Engineer: The target is a peptidase M23 domain-containing protein from Micrococcales: MRIPVRRLAAIAAAAALWAWPVAAPHPIARPYLAPAGPYGPGHRGIDIRAPAGAEVRAPADGVVHFAGVVVDRPVLSIDHGGGVLSSYEPVVTTLAEGDVVRRGQVIGTLAAGHCTAGTCLHFGVRVDGRYVSPLLFLGGQPRAVLLPP

The starting antibody Fv, numbered sequentially along each chain, is: VH: DVQLQESGPSLVKPSQTLSLTCSVTGDSKKVKNWSWIRKFPGNRLEYMGYVFYNGQTYYNPSLKSRISITRDTSKNQYYLDLNSVTTEDTATYYCANYFMDYWGQGTLVTVSA VL: DIVLTQSPATLSVTPGNSVSLSCRASQSIEIELHWYQQKSHESPRLLIKYAFQRASGIPSRFSGSGSGTDFTLSINSVETEDFGMYFCQQDFSGPRTFGGGTKLEIK

Here is the predicted structure of the unmutated complex.
């Protein structure tokens, strides 16, 4: 499934601000990097620095889509409706699939060990099955005083 | 101990709106978010869309603007409206929860002049 | 849309034998592949979620494996009650899609 370029741009231009999933300061250790091709290397989200045990919070209302351990990493994902899903790893949670979450609600705690160098949260966003930069949904300002259209 | 039951007409004429109701009984705490699915002759299943507890929806693009899924939480009822039907909309229609681990029994809807 | 291709279309088995059913996705869906059983005149029944997790009440003779694009449902020691249709379904990308099904029938 492809999202048209104009639809992606419209989503970015009209995006409501999501809450950051970890408390400030939340520097980005590794930015989003769109893959060169459908199977090329890239980074499917952002890695946000935060201490182990930090509270992780829902950026928007939604329903827990997945909560479980994949191999050895706890993974959580939330469906926000309209084809928008967010994902969090490594996050230990007591939530179960189907649980309702509200914007700002604690959804789990950040586990150690899965980001290179230090502790970080991998935070991903999919729109209609395509990973996009989570910054499109978060209220960050680029250094260059907002990117021109 | 959650039971889902589809209800509505079994025969609809082309160009009309197909309207179905899903009624939920039993432990409704397990079913807060609703899906509609249909099965065509020949065993092809199609996911139609969902409505969440907060009114957010998702609709299959193949149904374009013909579909509406709504809810009445005071009645534990969920509704499917499919506009401008053709004979190709003949199918067995199921309601289910978001994860599709609870399903209704299904209702066959035939679209025929 | 993500296309799920199931093979074989029909699988004949003598009760007591084991079988494997295949589902291949047109692109990676990670582990977001689910398996359903549907017997004649019944609603679909969830068997396996997220490639390998048995749903509540599902006998241990059912198991799932795979990730990415290639997935398998295995049934050890098929019982007479297991005959019917089997569908895979993905919820990685909207719209959710189903495979075309595999009919499991008595040999």
């Amino acid at each position: 499934m492809r999202i048209p370029v104009r639809r992606l741009a419209a989503i970015a231009a009209a995006a409501a601000l999501w809450a950051w999933p970890v408390a400030a300061p939340h520097p980005i250790a590794r930015p989003y990097l769109a893959p060169a091709g459908p199977y090329g290397p890239g980074h499917r989200g952002i890695d946000i620095r935060a201490p182990a045990g930090a509270e992780v919070r829902a950026p928007a209302d939604g329903v827990v889509h997945f909560a479980g351990v994949v191999v050895d990493r706890p993974v959580l994902s939330i469906d926000h409706g309209g084809g928008v899903l967010s994902s969090y790893e490594p996050v230990v949670t007591t939530l179960a699939e189907g649980d309702v979450v509200r914007r700002g609600q604690v959804i789990g705690t950040l586990a150690a060990g899965h980001c290179t160098a230090g502790t970080c949260l991998h935070f991903g966003v999919r729109v209609d099955g395509r990973y996009v930069s989570p910054l499109l949904f978060l209220g960050g300002q680029p250094r260059a005083v907002l990117l021109p259209p | 101990d959650v039971q889902l039951q589809e209800s509505g007409p079994s025969l609809v004429k082309p160009s009309q709106t197909l309207s179905l109701t899903c009624s939920v009984t039993g432990d409704s705490k397990k079913v807060k978010n609703w899906s509609w699915i249909r099965k065509f002759p020949g065993n092809r299943l199609e996911y139609m869309g969902y409505v969440f507890y907060n009114g957010q929806t998702y609709y299959n693009p193949s149904l374009k603007s013909r579909i509406s899924i709504t809810r009445d939480t005071s009645k534990n009822q969920y509704y499917l409206d499919l506009n401008s039907v053709t004979t190709e909309d003949t199918a067995t229609y199921y309601c289910a929860n978001y994860f599709m681990d609870y399903w209704g029994q299904g209702t066959l809807v035939t679209v025929s002049a | 849309d993500i296309v799920l291709t199931q093979s074989p279309a029909t699988l004949s088995v003598t009760p007591g034998n084991s079988v494997s059913l295949s589902c291949r996705a047109s692109q990676s869906i990670e582990i977001e592949l689910h398996w359903y059983q549907q017997k004649s005149h019944e609603s679909p029944r969830l068997l396996i979620k997220y490639a390998f997790q048995r749903a509540s009440g599902i006998p241990s003779r059912f198991s799932g494996s795979g990730s990415g694009t290639d997935f398998t449902l295995s049934i050890n020691s098929v019982e007479t009650e297991d005959f019917g249709m089997y569908f895979c379904q993905q919820d990685f990308s909207g719209p959710r899609t189903f495979g075309g099904g595999t009919k499991l029938e008595i040999k």

Analyst: All the structures and binding outcomes here are computed predictions rather than measurements.

Engineer: What would you expect from heavy-chain T57Q and Y58D?

Analyst: Expect much weaker binding. Heavy-chain T57 starts with a backbone-to-backbone hydrogen bond to target G82, while Y58 rests against target G82 and G83. The candidate has no reliable pose, so neither substitution can be singled out. The starting antibody remains the working design.

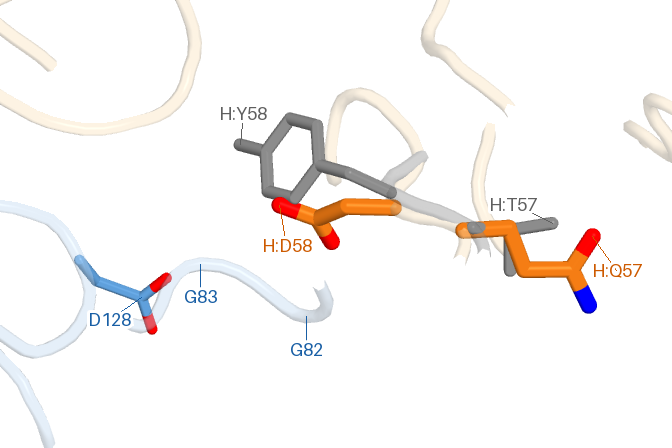
Heavy-chain T57Q and Y58D overlaid on the earlier pose near target G82, G83 and D128, with old side chains gray, new ones orange and target residues blue. Here and below, any dashes link polar atoms that lie close in one sampled model; the text counts only contacts that most of the models share.

Engineer: With heavy-chain Q56T and light-chain K49N, would binding get stronger?

Analyst: No, it is predicted to weaken sharply. Heavy-chain Q56 only grazes target H80 and G81, as light-chain framework residue K49 does target E97. Such faint contacts don't explain the drop, and the candidate cannot be placed with confidence.

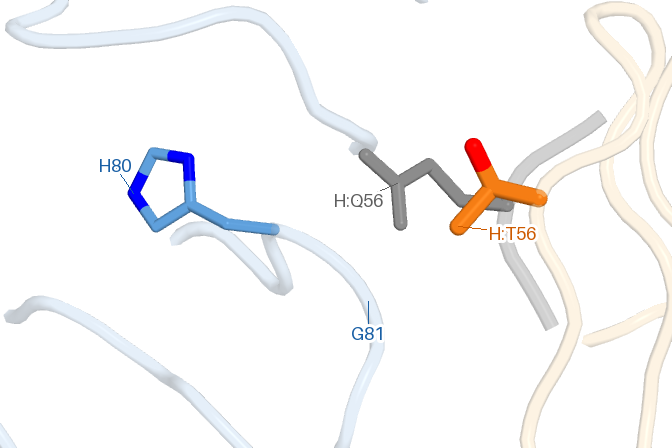
Heavy-chain Q56T overlaid on the earlier pose beside target H80 and G81.

Engineer: Should a candidate with heavy-chain Y58R and light-chain I31V and S93Y bind worse than the working design?

Analyst: Yes, far worse in the prediction. The substitutions alter heavy-chain packing against target G82 and G83, shorten the light-chain residue touching target F66, and replace a serine hydrogen-bonded to target D128's backbone. Without a dependable pose, the cause stays unclear.

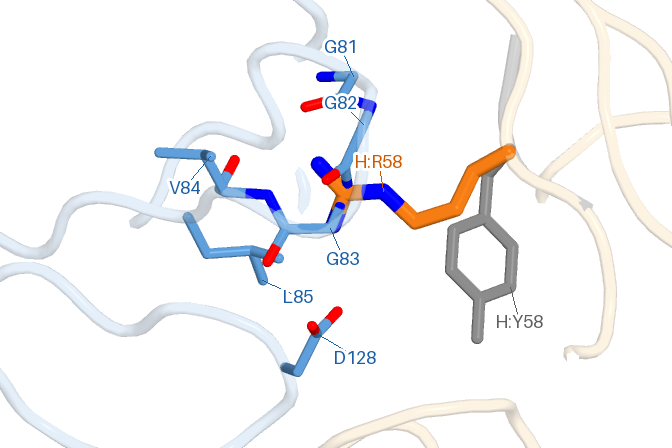
Heavy-chain Y58R overlaid on the earlier pose near target G81 through L85 and D128.

Engineer: Would heavy-chain F52K and light-chain E30V make it bind any differently?

Analyst: Yes, it is predicted to bind far more weakly. Heavy-chain F52 lies against target V63, D79 and G81. Light-chain E30 forms a salt bridge with target R44 and a hydrogen bond with Y131, neither possible for valine's side chain. Lysine's charge may also suit target V63 poorly, but the new pose is uncertain.

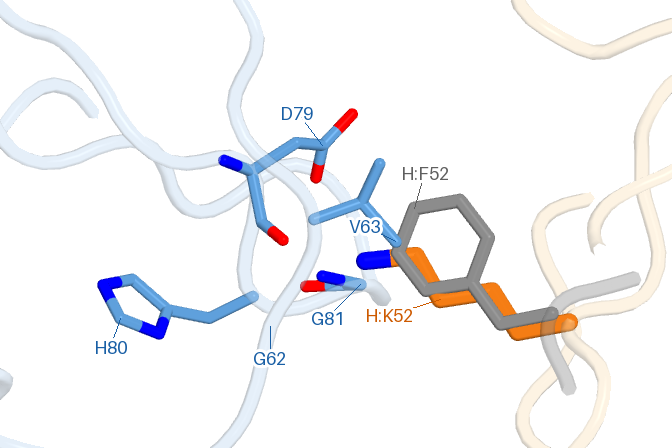
Heavy-chain F52K overlaid on the earlier pose near target V63, D79 and G81.

Engineer: What would you expect from heavy-chain N33S, F52L and F99N?

Analyst: Expect much stronger binding, making this the working design. Heavy-chain F99 lay against target E97 and G98; asparagine keeps the E97 contact and hydrogen-bonds to its backbone. Heavy-chain L52 retains only the packing against target V63, and S33 still brushes V63 but no longer G98. A polar partner may suit that loop backbone, though the three substitutions share the credit.

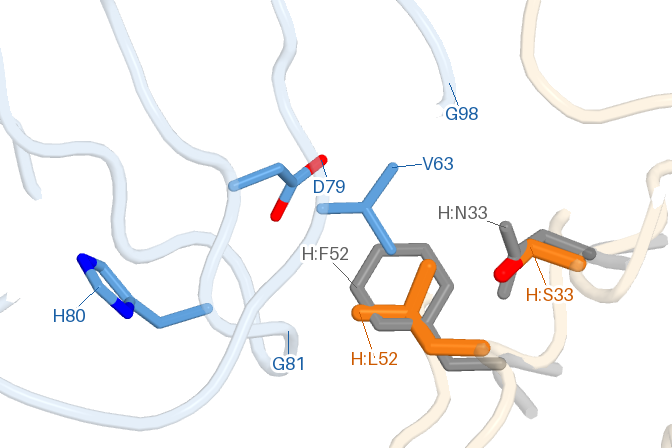
Heavy-chain F52L and N33S near target V63, D79, G81 and G98.

Engineer: If it carried heavy-chain Q56N and light-chain D91S and S93A, would binding strengthen?

Analyst: Yes, predicted binding strengthens, and all three carry forward. The shorter amide of heavy-chain N56 turns a glancing contact into a hydrogen bond with target H80's backbone, a plausible contributor. Light-chain S91 loses packing against target H65 but keeps its own backbone bonded to it. Light-chain A93, like the serine in the preceding design, just skims target D128 and G129.

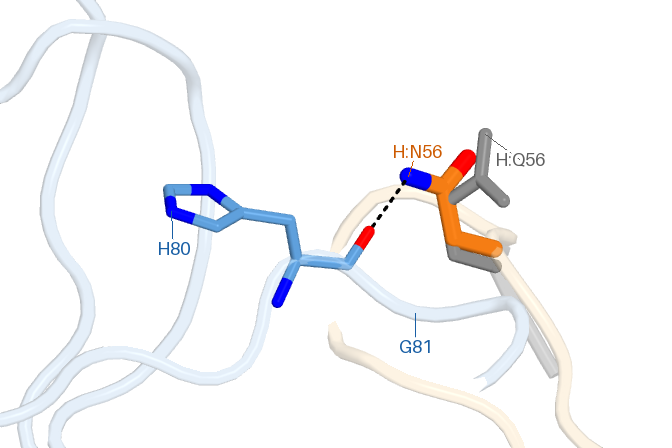
Heavy-chain Q56N beside target H80 and G81.

Engineer: Should heavy-chain N99S with light-chain F92E and G94L bind worse than the working design?

Analyst: Yes, it is predicted to be worse. Heavy-chain S99 still touches target E97 but loses the backbone bond. Light-chain E92 trades packing against target R126 and G129 for a salt bridge to R126, while light-chain L94 makes only marginal contact. Light-chain Y50 gains a hydrogen bond to target E97, but the new polar contacts apparently don't repay the losses.

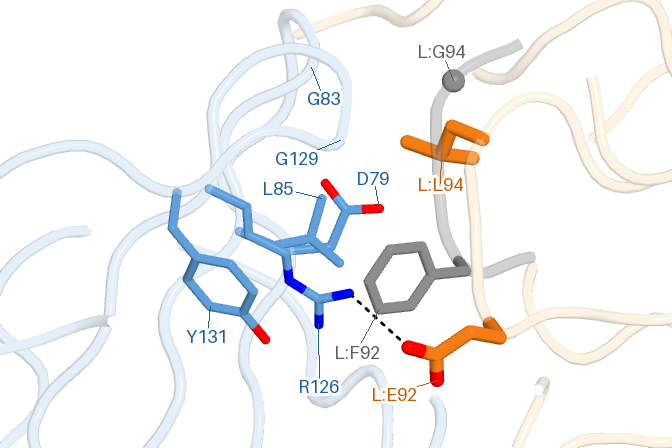
Light-chain F92E and G94L near target L85, R126, G129 and Y131.

Engineer: Would light-chain I31F and P95N change how it binds?

Analyst: Yes, it is modelled to bind more strongly, and both join the working design. Light-chain F31 keeps isoleucine's contact with target F66 and also reaches V70. Light-chain position 95 has no stable contact before or after, so wider hydrophobic coverage is the likelier, though unisolated, explanation. Elsewhere, light-chain Q27 gains a hydrogen bond to target G129's backbone, and light-chain K49 a salt bridge to target E97.

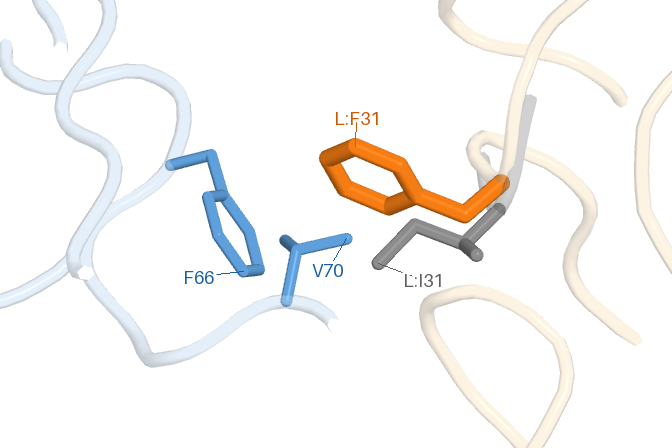
Light-chain I31F beside target F66 and V70.

Engineer: What do you expect from heavy-chain Y53H with light-chain F31V and F92S?

Analyst: Expect weaker binding. Heavy-chain H53 still meets target G62 and V100, but loses tyrosine's packing against V63 and its hydrogen bonds to R102 and the G62 and V101 backbones. Light-chain V31 loses target F66 and V70, and light-chain S92 keeps only its backbone bond to target R126. Shrinking any of these aromatic residues could contribute.

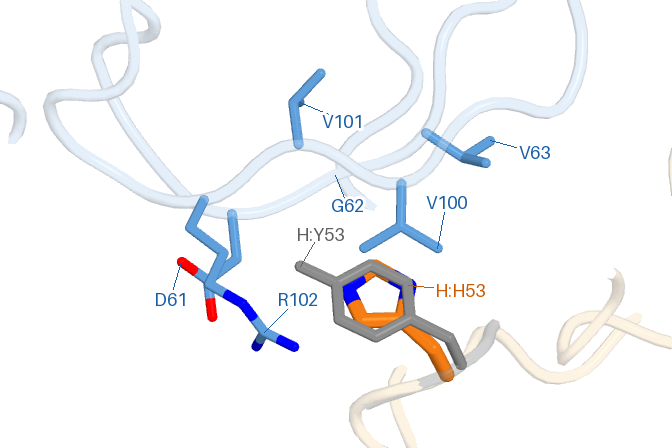
Heavy-chain Y53H near target G62, V63, V100, V101 and R102.

Engineer: Would heavy-chain S33L and Y58V with light-chain K49L strengthen binding?

Analyst: No, it is predicted to weaken. Heavy-chain L33 gains packing against target V63, and V58 shifts from target G82 and G83 to G81. Light-chain L49 cannot keep the salt bridge to target E97, and heavy-chain N99 loses its bond there too. Those losses, with reduced packing by heavy-chain Y50 and Y98, may outweigh the gain.

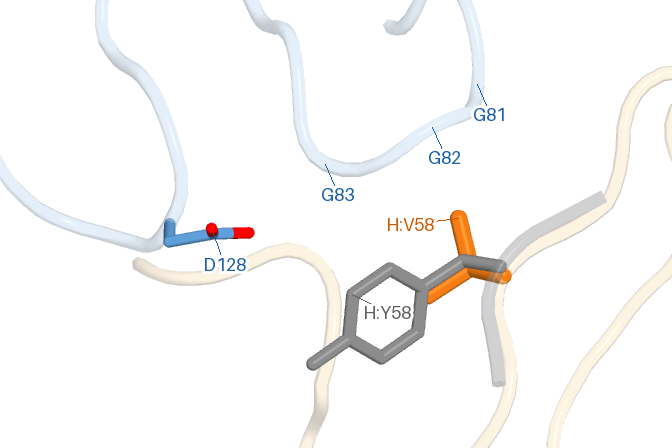
Heavy-chain Y58V near target G81, G82, G83 and D128.

Engineer: Should the candidate with heavy-chain N54T and light-chain E32S bind worse?

Analyst: Yes, the prediction puts it below the working design. Heavy-chain T54 settles against target G62, where asparagine only brushed D61. However, light-chain S32 gives up glutamate's hydrogen bond to target H65 and salt bridge to R126, probably because it is short and uncharged. Heavy-chain N99 and light-chain K49 also lose their bonds to target E97.

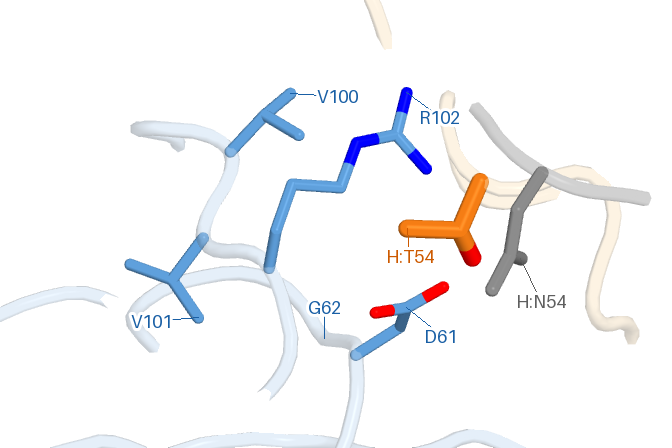
Heavy-chain N54T near target D61, G62 and R102.

Engineer: Would heavy-chain Y53I with light-chain F92G and R96E bind any differently?

Analyst: Yes, far more weakly, as modelled. Heavy-chain I53 lacks tyrosine's hydrogen bonds and scarcely reaches target V100. Light-chain G92 loses hold of target R126, G129 and Y131, and light-chain E96 loses arginine's faint contacts with target H65 and D79. The pose shifts and other heavy-chain contacts go, suggesting the replaced residues together help seat the antibody.

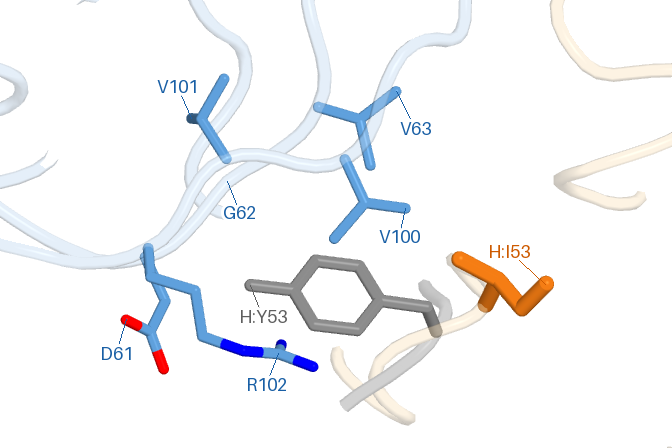
Heavy-chain Y53I near target G62, V100, V101 and R102.

Engineer: What would you expect from heavy-chain Y50M and Y58A?

Analyst: Expect roughly unchanged binding, so the working design stays. Methionine gives up the hydrogen bond to target D79 and packing against D79 and G81, while alanine hardly reaches target G82 and G83. Both rings seem more dispensable than their contacts suggest. The earlier setbacks involving heavy-chain Y58 may therefore reflect the incoming residues or accompanying substitutions.

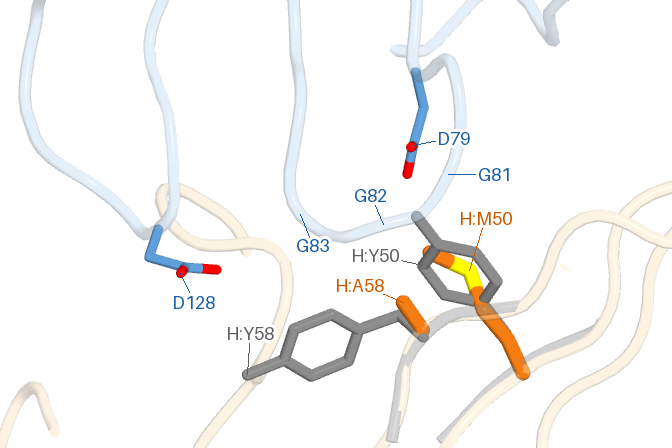
Heavy-chain Y50M and Y58A near target D79, G81, G82 and G83.

Engineer: With heavy-chain S33D and L52I and light-chain F31L, would binding get stronger?

Analyst: No, predicted binding weakens. Heavy-chain I52 exchanges leucine's packing against target V63 for scattered light touches, and D33 puts a charge near target V63 and G98 without forming a bond. Light-chain L31 keeps target V70 but loses F66. Poorer hydrophobic fit on either chain could be responsible.

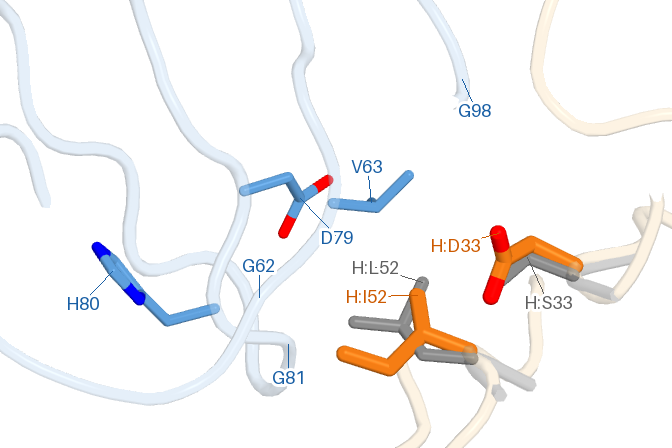
Heavy-chain L52I and S33D near target V63, D79, G81 and G98.

Engineer: Which design comes out best overall?

Analyst: The one carrying heavy-chain N33S, F52L, Q56N and F99N with light-chain I31F, D91S, S93A and P95N. It has a confidently modelled interface and is predicted to bind far better than the start: VH: DVQLQESGPSLVKPSQTLSLTCSVTGDSKKVKSWSWIRKFPGNRLEYMGYVLYNGNTYYNPSLKSRISITRDTSKNQYYLDLNSVTTEDTATYYCANYNMDYWGQGTLVTVSA VL: DIVLTQSPATLSVTPGNSVSLSCRASQSIEFELHWYQQKSHESPRLLIKYAFQRASGIPSRFSGSGSGTDFTLSINSVETEDFGMYFCQQSFAGNRTFGGGTKLEIK

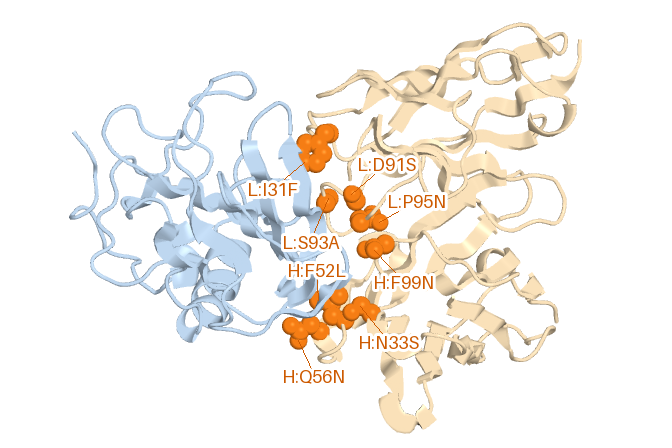
The final complex, with the target pale blue, the binder pale orange and side chains that differ from the start as orange spheres.

Engineer: What does this target want from a binder?

Analyst: The predictions favor aromatic residues at separate patches: heavy-chain Y53 hydrogen-bonding around target G62, V101 and R102, light-chain F31 spanning target F66 and V70, and light-chain F92 against target R126 and Y131. Leucine suffices at heavy-chain 52, against target V63.

They also favor asparagines at heavy-chain 56 and 99 for the target's H80 and E97 backbones, and complementary charges, with light-chain E30, E32 and K49 facing target R44, R126 and E97 respectively. Heavy-chain Y98 and light-chain Y50 both bond to target H65, though no candidate varies them.

Heavy-chain Y50 and Y58 tolerate methionine and alanine together. The predictions argue against shrinking the three favored aromatics or removing those charges, even when new contacts appear elsewhere. Because every candidate combines substitutions, each single-position preference remains an inference.